Interviewer: The target is the bacterial AmmeMemoRadiSam system protein A, or possibly one domain of it: MKNFDLTENEKSLLLRIARRAIEGGDLKELTSLLTDNLKAKSGVFVTLKTGGEQLRGCIGNFNFNTQIYQNVYDMAKEAAFNDPRFIPLNDSELQNVKIEISVLTPFEKIDNFDDIEIGKHGLYFIKGPYRGVLLPQVAVEHNMDKKGFLEAVSMKAGLPSDAYKTGADIFTFSALVFGE

The starting design is a 65-residue minibinder: MTKEELFEKYSPKLLLKNPNGNGPAILGEDGSIIAWVEDEEELEKLKKAKTVEELEKVLKEMVGE

A model of the two together, with the target as the first chain:
């Protein structure tokens, strides 16, 4: 399983980009350091935490038309200033907030539920207008098997637990998670 | 009840309201999508709500309750 990975330098640069974003800076000094991997297009989300553990904001974008580095920059700004669950991040909080970045691999539609790998895959569920997404760690944290994971994503979409069985498009993806 | 908990309560109806979301989404810590926040006017109303009661009024309006 060598689908998608970033070097430690690439992870560090993304964290610097996110930090620059929440500080109100631009990317000029950092663009010369970008690699092909960071220019690839994928979904990302940025999580801000305070006190080491408390959610301070979490915004993501599953639009695969934006390069990873730009998406990280944009989602860091969104998590810091536009998450309506919280007041906008202020300057006094900058030293105490921690940044976590999740980079998604492209969604791959599955035709066979046997292709789901617990611990590796997240699920993206679409049925009519209903959407659900669960990260890979959800299944591990709750000790779910494949059936349980499919039931959980069905319910996350707002549907009965068996909704995945008919008329649903199910996609797998992985998430690379790293933080400060 | 926190604002975060209130968003979780309304998440299914918010997702039904915006089924084709392409822009930024509010996410839970586990990576689940809570709501799409693409409309700037709605986002500003949500941000102006100071209390949980004010926030719930905005959320109900958004979902047609």
């Amino acid at each position: 399983m060598k689908n998608f990975d970033l070097t430690e330098n690439e992870k560090s640069l993304l964290l610097r980009i996110a930090r620059r974003a929440i500080e109100g800076g631009d990317l000029k000094e950092l663009t010369s350091l970008l690699t092909d991997n960071l220019k690839a297009k994928s979904g990302v989300f940025v999580t801000l935490k305070t006190g080491g553990e408390q959610l301070r904001g979490c915004i993501g974008n599953f639009n695969f038309n934006t390069q990873i580095y730009q998406n990280v920059y944009d989602m860091a700004k969104e998590a810091a200033f536009n998450d309506p669950r919280f007041i906008p991040l202020n300057d006094s909080e900058l030293q105490n907030v921690k940044i976590e970045i999740s980079v998604l691999t492209p969604f791959e539609k599955i035709d066979n539920f046997d292709d789901i790998e617990i611990g590796k895959h997240g699920l993206y569920f679409i049925k009519g207008p209903y959407r659900g997404v669960l990260l890979p760690q959800v299944a591990v944290e709750h000790n779910m098997d494949k059936k349980g994971f499919l039931e959980a994503v069905s319910m996350k979409a707002g549907l009965p637990s068996d909704a995945y069985k008919t008329g649903a498009d199910i996609f797998t993806f992985s998430a690379l998670v790293f933080g400060e | 009840m926190t604002k975060e908990e209130l968003f979780e309560k309304y998440s299914p109806k918010l997702l039904l309201k915006n089924p084709n979301g392409n822009g930024p989404a509010i996410l839970g810590e586990d990576g689940s999508i809570i709501a799409w926040v693409e409309d700037e006017e709605e986002l500003e109303k949500l941000k102006k709500a100071k209390t949980v009661e004010e926030l719930e009024k905005v959320l109900k309006e958004m979902v047609g309750e």

Where do they meet?

Designer: The binder's first strand pairs with the target's strand at C58 to G60. Its helices flank the target loop carrying P84 and R85, and its loops reach target V133 and K156. Every structure and outcome here comes from computation, with nothing measured in a lab.

Interviewer: The first trial is I33A, at a binder loop residue resting on target F62 and V133. Is it harmful or helpful?

Designer: Harmful, the prediction suggests. Alanine keeps V133 and makes a backbone hydrogen bond to target K156, but loses F62. It is probably too small for this hydrophobic patch.

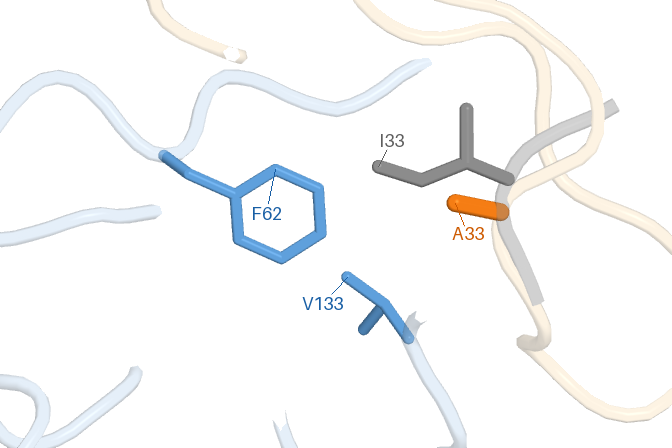
I33A beside target F62 and V133, with the old side chain gray, the new one orange and target residues blue. The close-ups each come from a single predicted structure, whose polar contacts are dashed; the text counts only contacts that most of the models share.

Interviewer: K47, in the binder's second helix, hydrogen-bonds to target N82 and touches P84. How does K47Q alter recognition?

Designer: Predicted recognition worsens. Glutamine keeps both contacts and adds a hydrogen bond to the target's F81 backbone, so the contacts don't explain the decline.

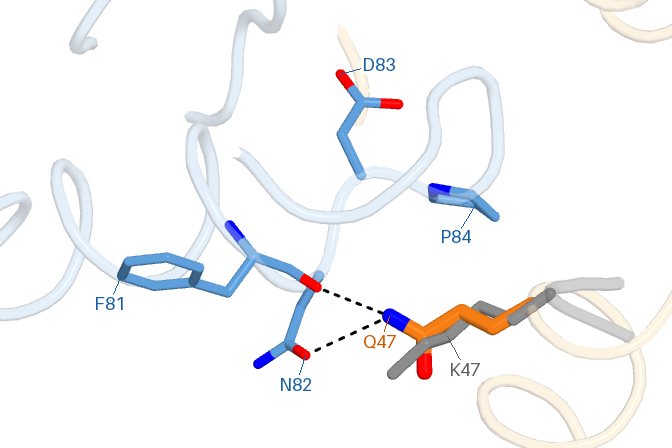
K47Q with target F81, N82, D83 and P84.

Interviewer: K3, in the first helix, lies against target R85. Can K3Y be regarded as beneficial?

Designer: No, it is predicted to be very detrimental, leaving no reliable binding arrangement. A rigid ring may fit poorly where flexible lysine does.

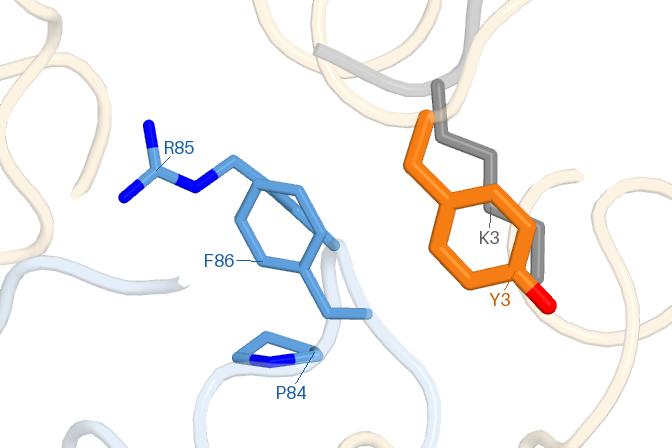
K3Y with target P84, R85 and F86.

Interviewer: L15, in that helix, grazes target R131 and K156, while loop residue D30 touches target V138. Do L15A and D30N together harm or help?

Designer: They appear to harm. Both new residues only brush the target, binder S32 loses its hold on K156, and binder L27 leaves target F62. Neither substitution can be blamed alone.

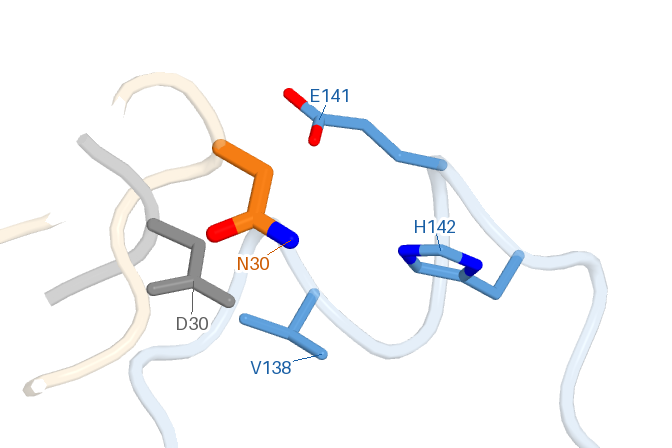
D30N with target V138, E141 and H142.

Interviewer: What happens to recognition with E29G and I33L? These loop residues start against target L55 and the F62–V133 patch, respectively.

Designer: It worsens sharply in the prediction, and the binder has no dependable placement. Glycine may loosen the loop, or leucine's different branching may suit the patch badly.

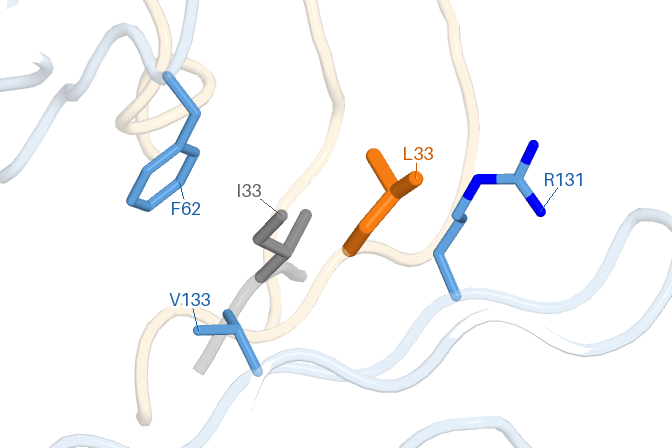
I33L, with the variant laid onto the earlier design's pose, near target F62, R131 and V133.

Interviewer: L27, on the first strand, nestles among target F45, C58, I59 and F62, and its backbone hydrogen-bonds to C58 and R85. Is L27D beneficial?

Designer: No, it is expected to be severely detrimental, and no credible complex emerges. Burying a charge in this hydrophobic pocket is probably too costly.

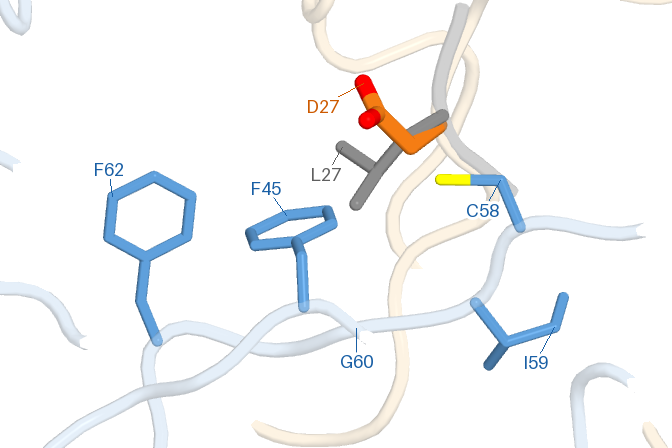
L27D with target F45, C58, I59, G60 and F62.

Interviewer: E4, in the first helix, leans on target R85. Is E4D harmful or helpful?

Designer: Neither, apparently. Aspartate forms a modelled salt bridge with R85, while binder S32 loses its hydrogen bond to target K156. Either acid seems to suit the arginine.

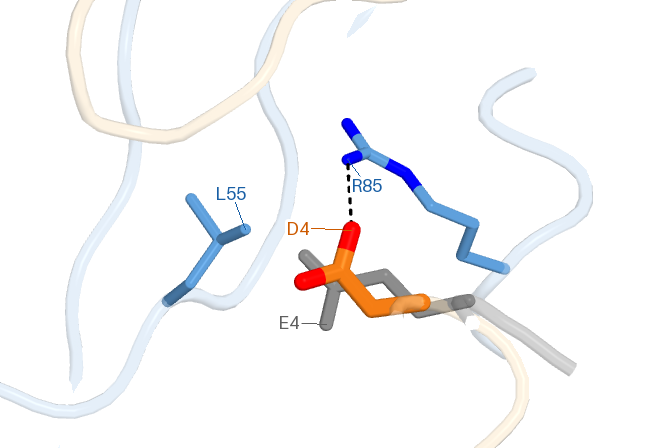
E4D with target L55 and R85.

Interviewer: L43, in the second helix, covers target N82 and P84. How does L43K affect recognition?

Designer: Predicted recognition is essentially unchanged. Lysine trades that packing for a salt bridge with target E78, and binder W36 picks up target R131. The gains may offset the loss.

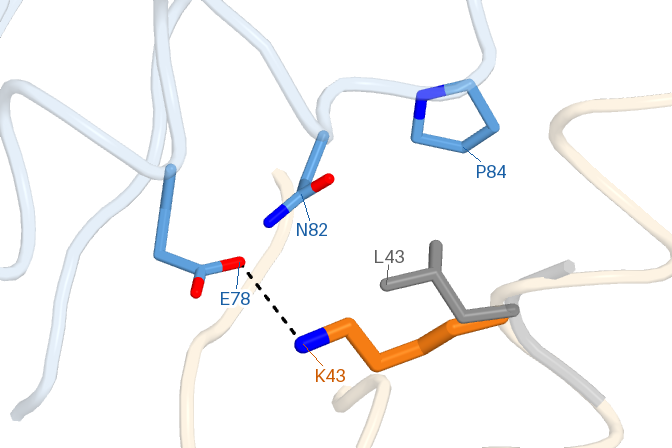
L43K with target E78, N82 and P84.

Interviewer: W36, on the second strand, touches target F62, and K47 has its contacts with N82 and P84. Does W36L with K47V benefit engagement?

Designer: No, the pair looks inconsequential. Leucine has no lasting target contact, and valine touches N82 and P84 without the hydrogen bond. Contacts shift elsewhere, including a new hydrogen bond from binder K3 to the P84 backbone, which may compensate.

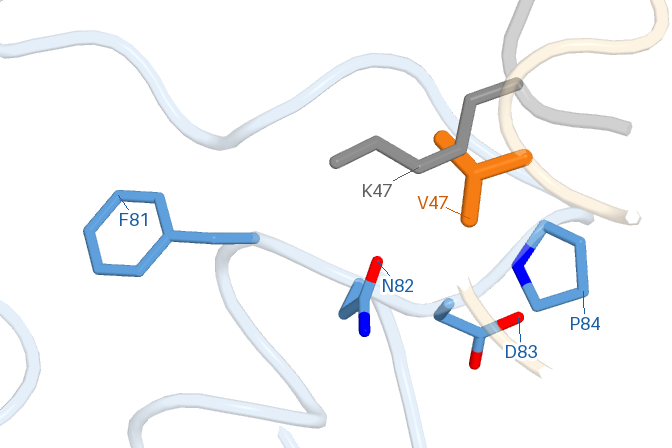
K47V with target F81, N82, D83 and P84.

Interviewer: Next come E4R, beside target R85, and P24K, at a first-strand residue touching target E78. Harmful or helpful?

Designer: Harmful, by the prediction. Arginine lies against target R85 and F86, lysine against target M75 and E78, and binder L43 leaves N82 and P84. Repulsion between the arginines is plausible, but the substitutions aren't separated.

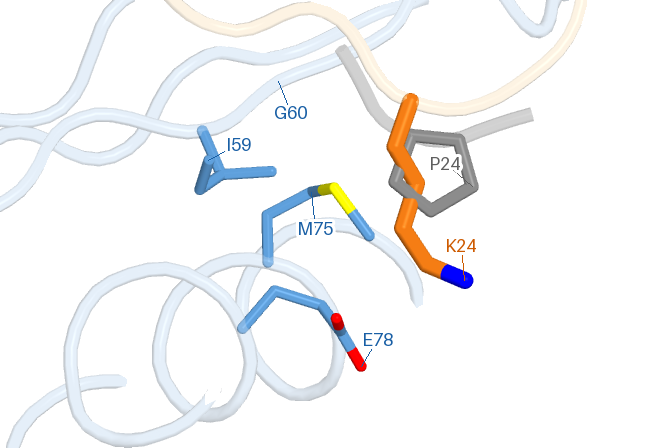
P24K with target I59, G60, M75 and E78.

Interviewer: Loop residue S32 touches target K156 and hydrogen-bonds to it. How does S32Q change recognition?

Designer: Modelled recognition falls steeply, with no trustworthy pose. Glutamine can hydrogen-bond too, so its length is the likelier problem.

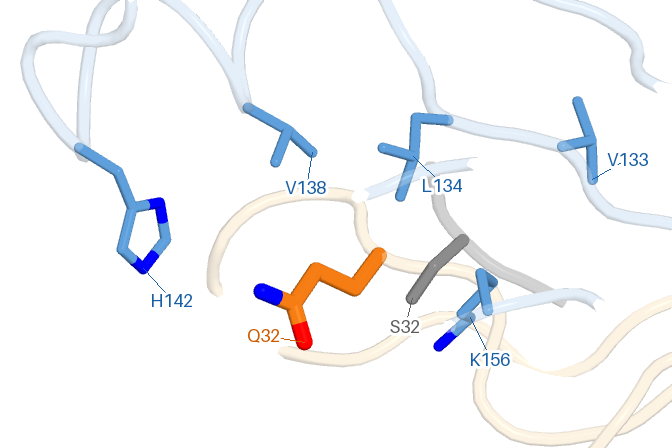
S32Q with target V133, L134, V138, H142 and K156.

Interviewer: Back at E4, against target R85, can E4Y be considered beneficial?

Designer: No, it is predicted to be highly detrimental, and the binder finds no convincing position. With aspartate tolerated and the arginine-containing variant worse, this spot seems to prefer an acid.

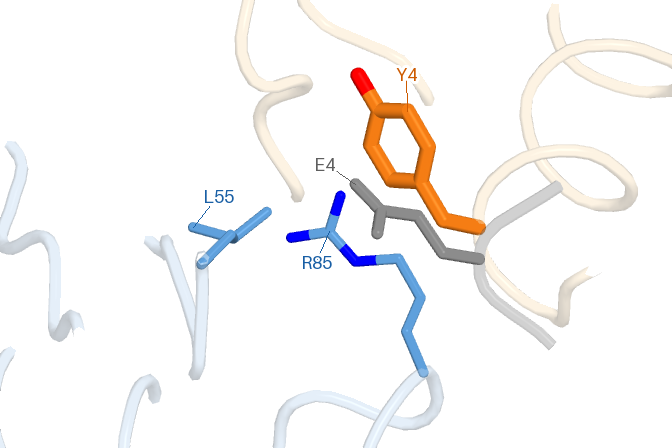
E4Y with target L55 and R85.

Interviewer: G21, in the loop before the first strand, makes no stable target contact. Is G21P harmful or helpful?

Designer: Helpful, the prediction says. Proline touches target F107 and forms a backbone hydrogen bond with target F62. Nearby, binder P12 reaches target G158, and binder P19 shifts from target P129 to R131. Proline probably stiffens the loop in a useful shape. This variant becomes the parent sequence, the design that further substitutions build on.

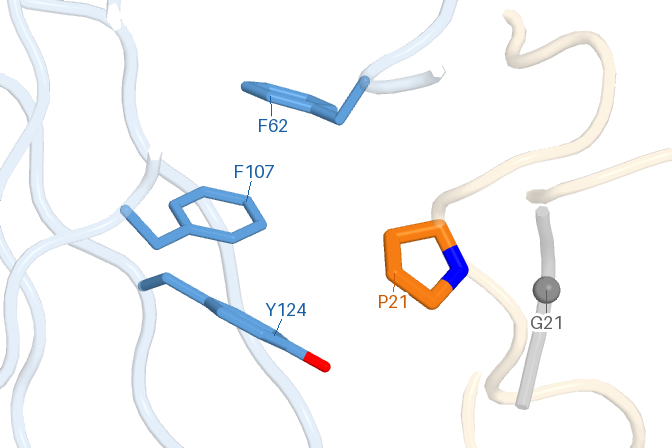
G21P, with the old binder laid onto the new pose, near target F62, F107 and Y124.

Interviewer: P12, in the first helix, now meets target G158. What does P12S do to recognition?

Designer: It stays about level in the prediction. Serine only skims target K156 to G158, but binder E8 and S32 gain a salt bridge and a hydrogen bond with K156, perhaps making up the difference. Proline stays.

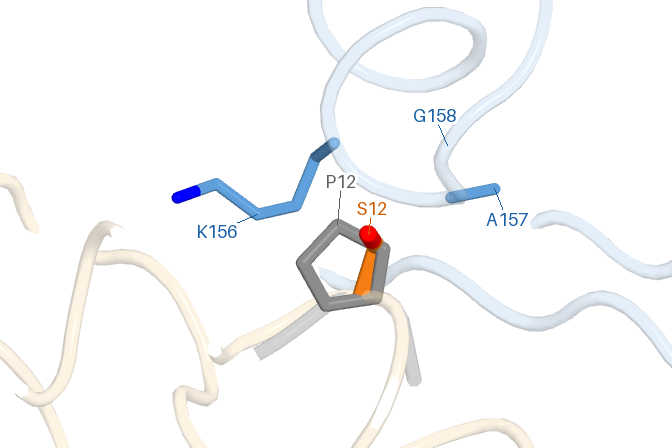
P12S with target K156, A157 and G158.

Interviewer: L16, in the same helix, rests on target P129 and Y130. Is L16K beneficial for engagement?

Designer: Yes, it is predicted to be, and it joins the parent sequence. Lysine touches the same residues, so the contacts offer no explanation. Its carbon chain may preserve the packing while its charged tip faces water.

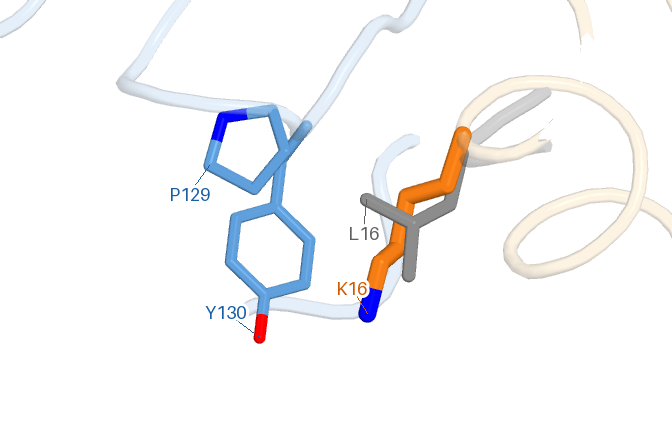
L16K with target P129 and Y130.

Interviewer: F7, also in that helix, lies over target P84 and R85. Does F7L harm or help?

Designer: It appears to harm. Leucine keeps R85 but loses P84, suggesting that the broad aromatic ring is needed to span both.

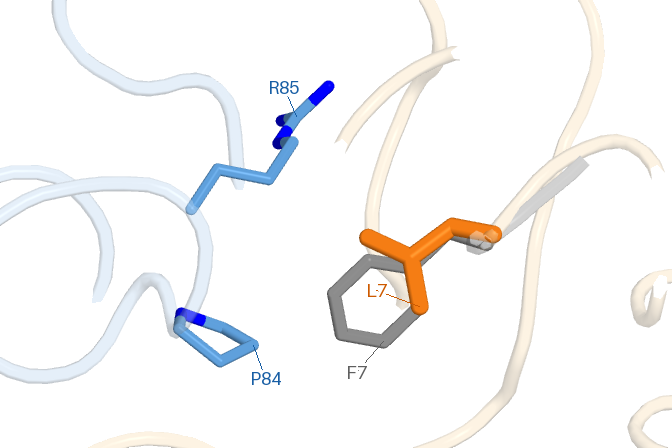
F7L with target P84 and R85.

Interviewer: In the parent sequence, P24 just brushes target I59 and G60, while K47 hydrogen-bonds to target N82 and the F81 backbone and touches P84. How do P24I and K47R alter recognition?

Designer: Predicted recognition improves, and both are carried forward. Isoleucine's contacts stay slight. Arginine keeps lysine's contacts and adds packing with target N82 and P88. Binder E40 gains a backbone hydrogen bond to N82, though it also nears the like-charged target E78. Arginine's reach may help, or isoleucine may steady the strand, but the credit can't be divided.

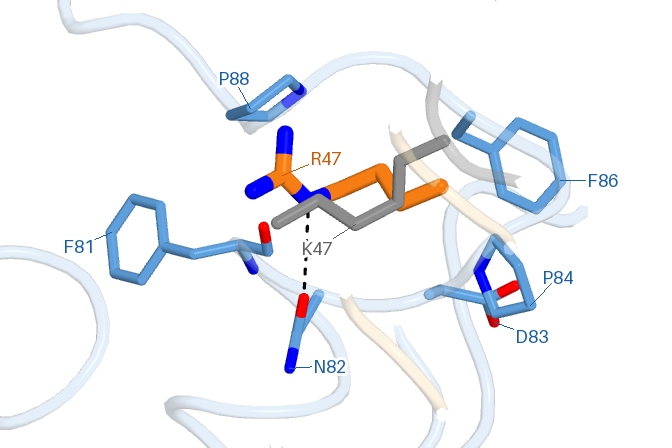
K47R with target F81, N82, D83, P84, F86 and P88.

Interviewer: Loop residue P19 sits against target R131. Can P19F be regarded as beneficial?

Designer: No, it is predicted to be strongly detrimental. Phenylalanine keeps R131 and adds target Y124, but binder P21 loses target F107. The larger, less constraining residue may disturb the loop's shape.

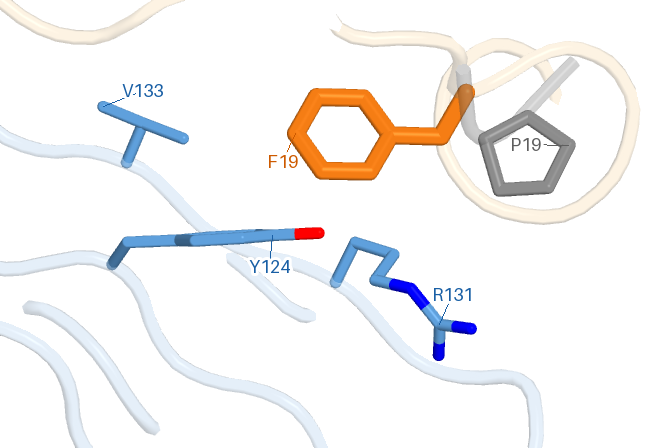
P19F with target Y124, R131 and V133.

Interviewer: Which design is best overall?

Designer: The one carrying G21P, L16K, P24I and K47R. Its interface is confidently modelled and predicted to be far better than the starting one: MTKEELFEKYSPKLLKKNPNPNGIAILGEDGSIIAWVEDEEELEKLRKAKTVEELEKVLKEMVGE

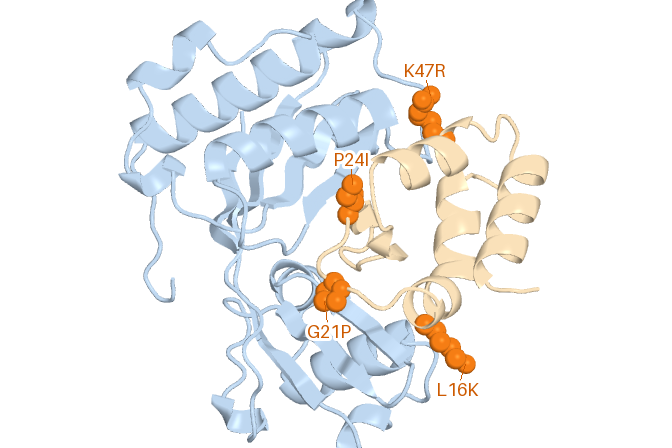
The final complex, with the target pale blue, the binder pale orange and side chains that differ from the start as orange spheres.

Interviewer: What does this target want from a binder?

Designer: The predictions favor a strand paired with target C58 and G60, with hydrophobic L27 in the pocket by target F45 and I33 against target V133. Around target P84 and R85, they favor aromatic F7, flexible K3 and an acid at binder position 4. They also favor small S32 beside target K156, prolines at binder positions 19 and 21, and K16 over target P129 and Y130. R47, reaching along the target from F81 to P88, is favored in combination with I24. Binder positions 12 and 43 tolerate the polar replacements tried.

They argue against a charge at binder position 27, smaller side chains at 7 or 33, glutamine at 32 or 47, and aromatic rings at 3, 4 or 19, even where a replacement adds a contact.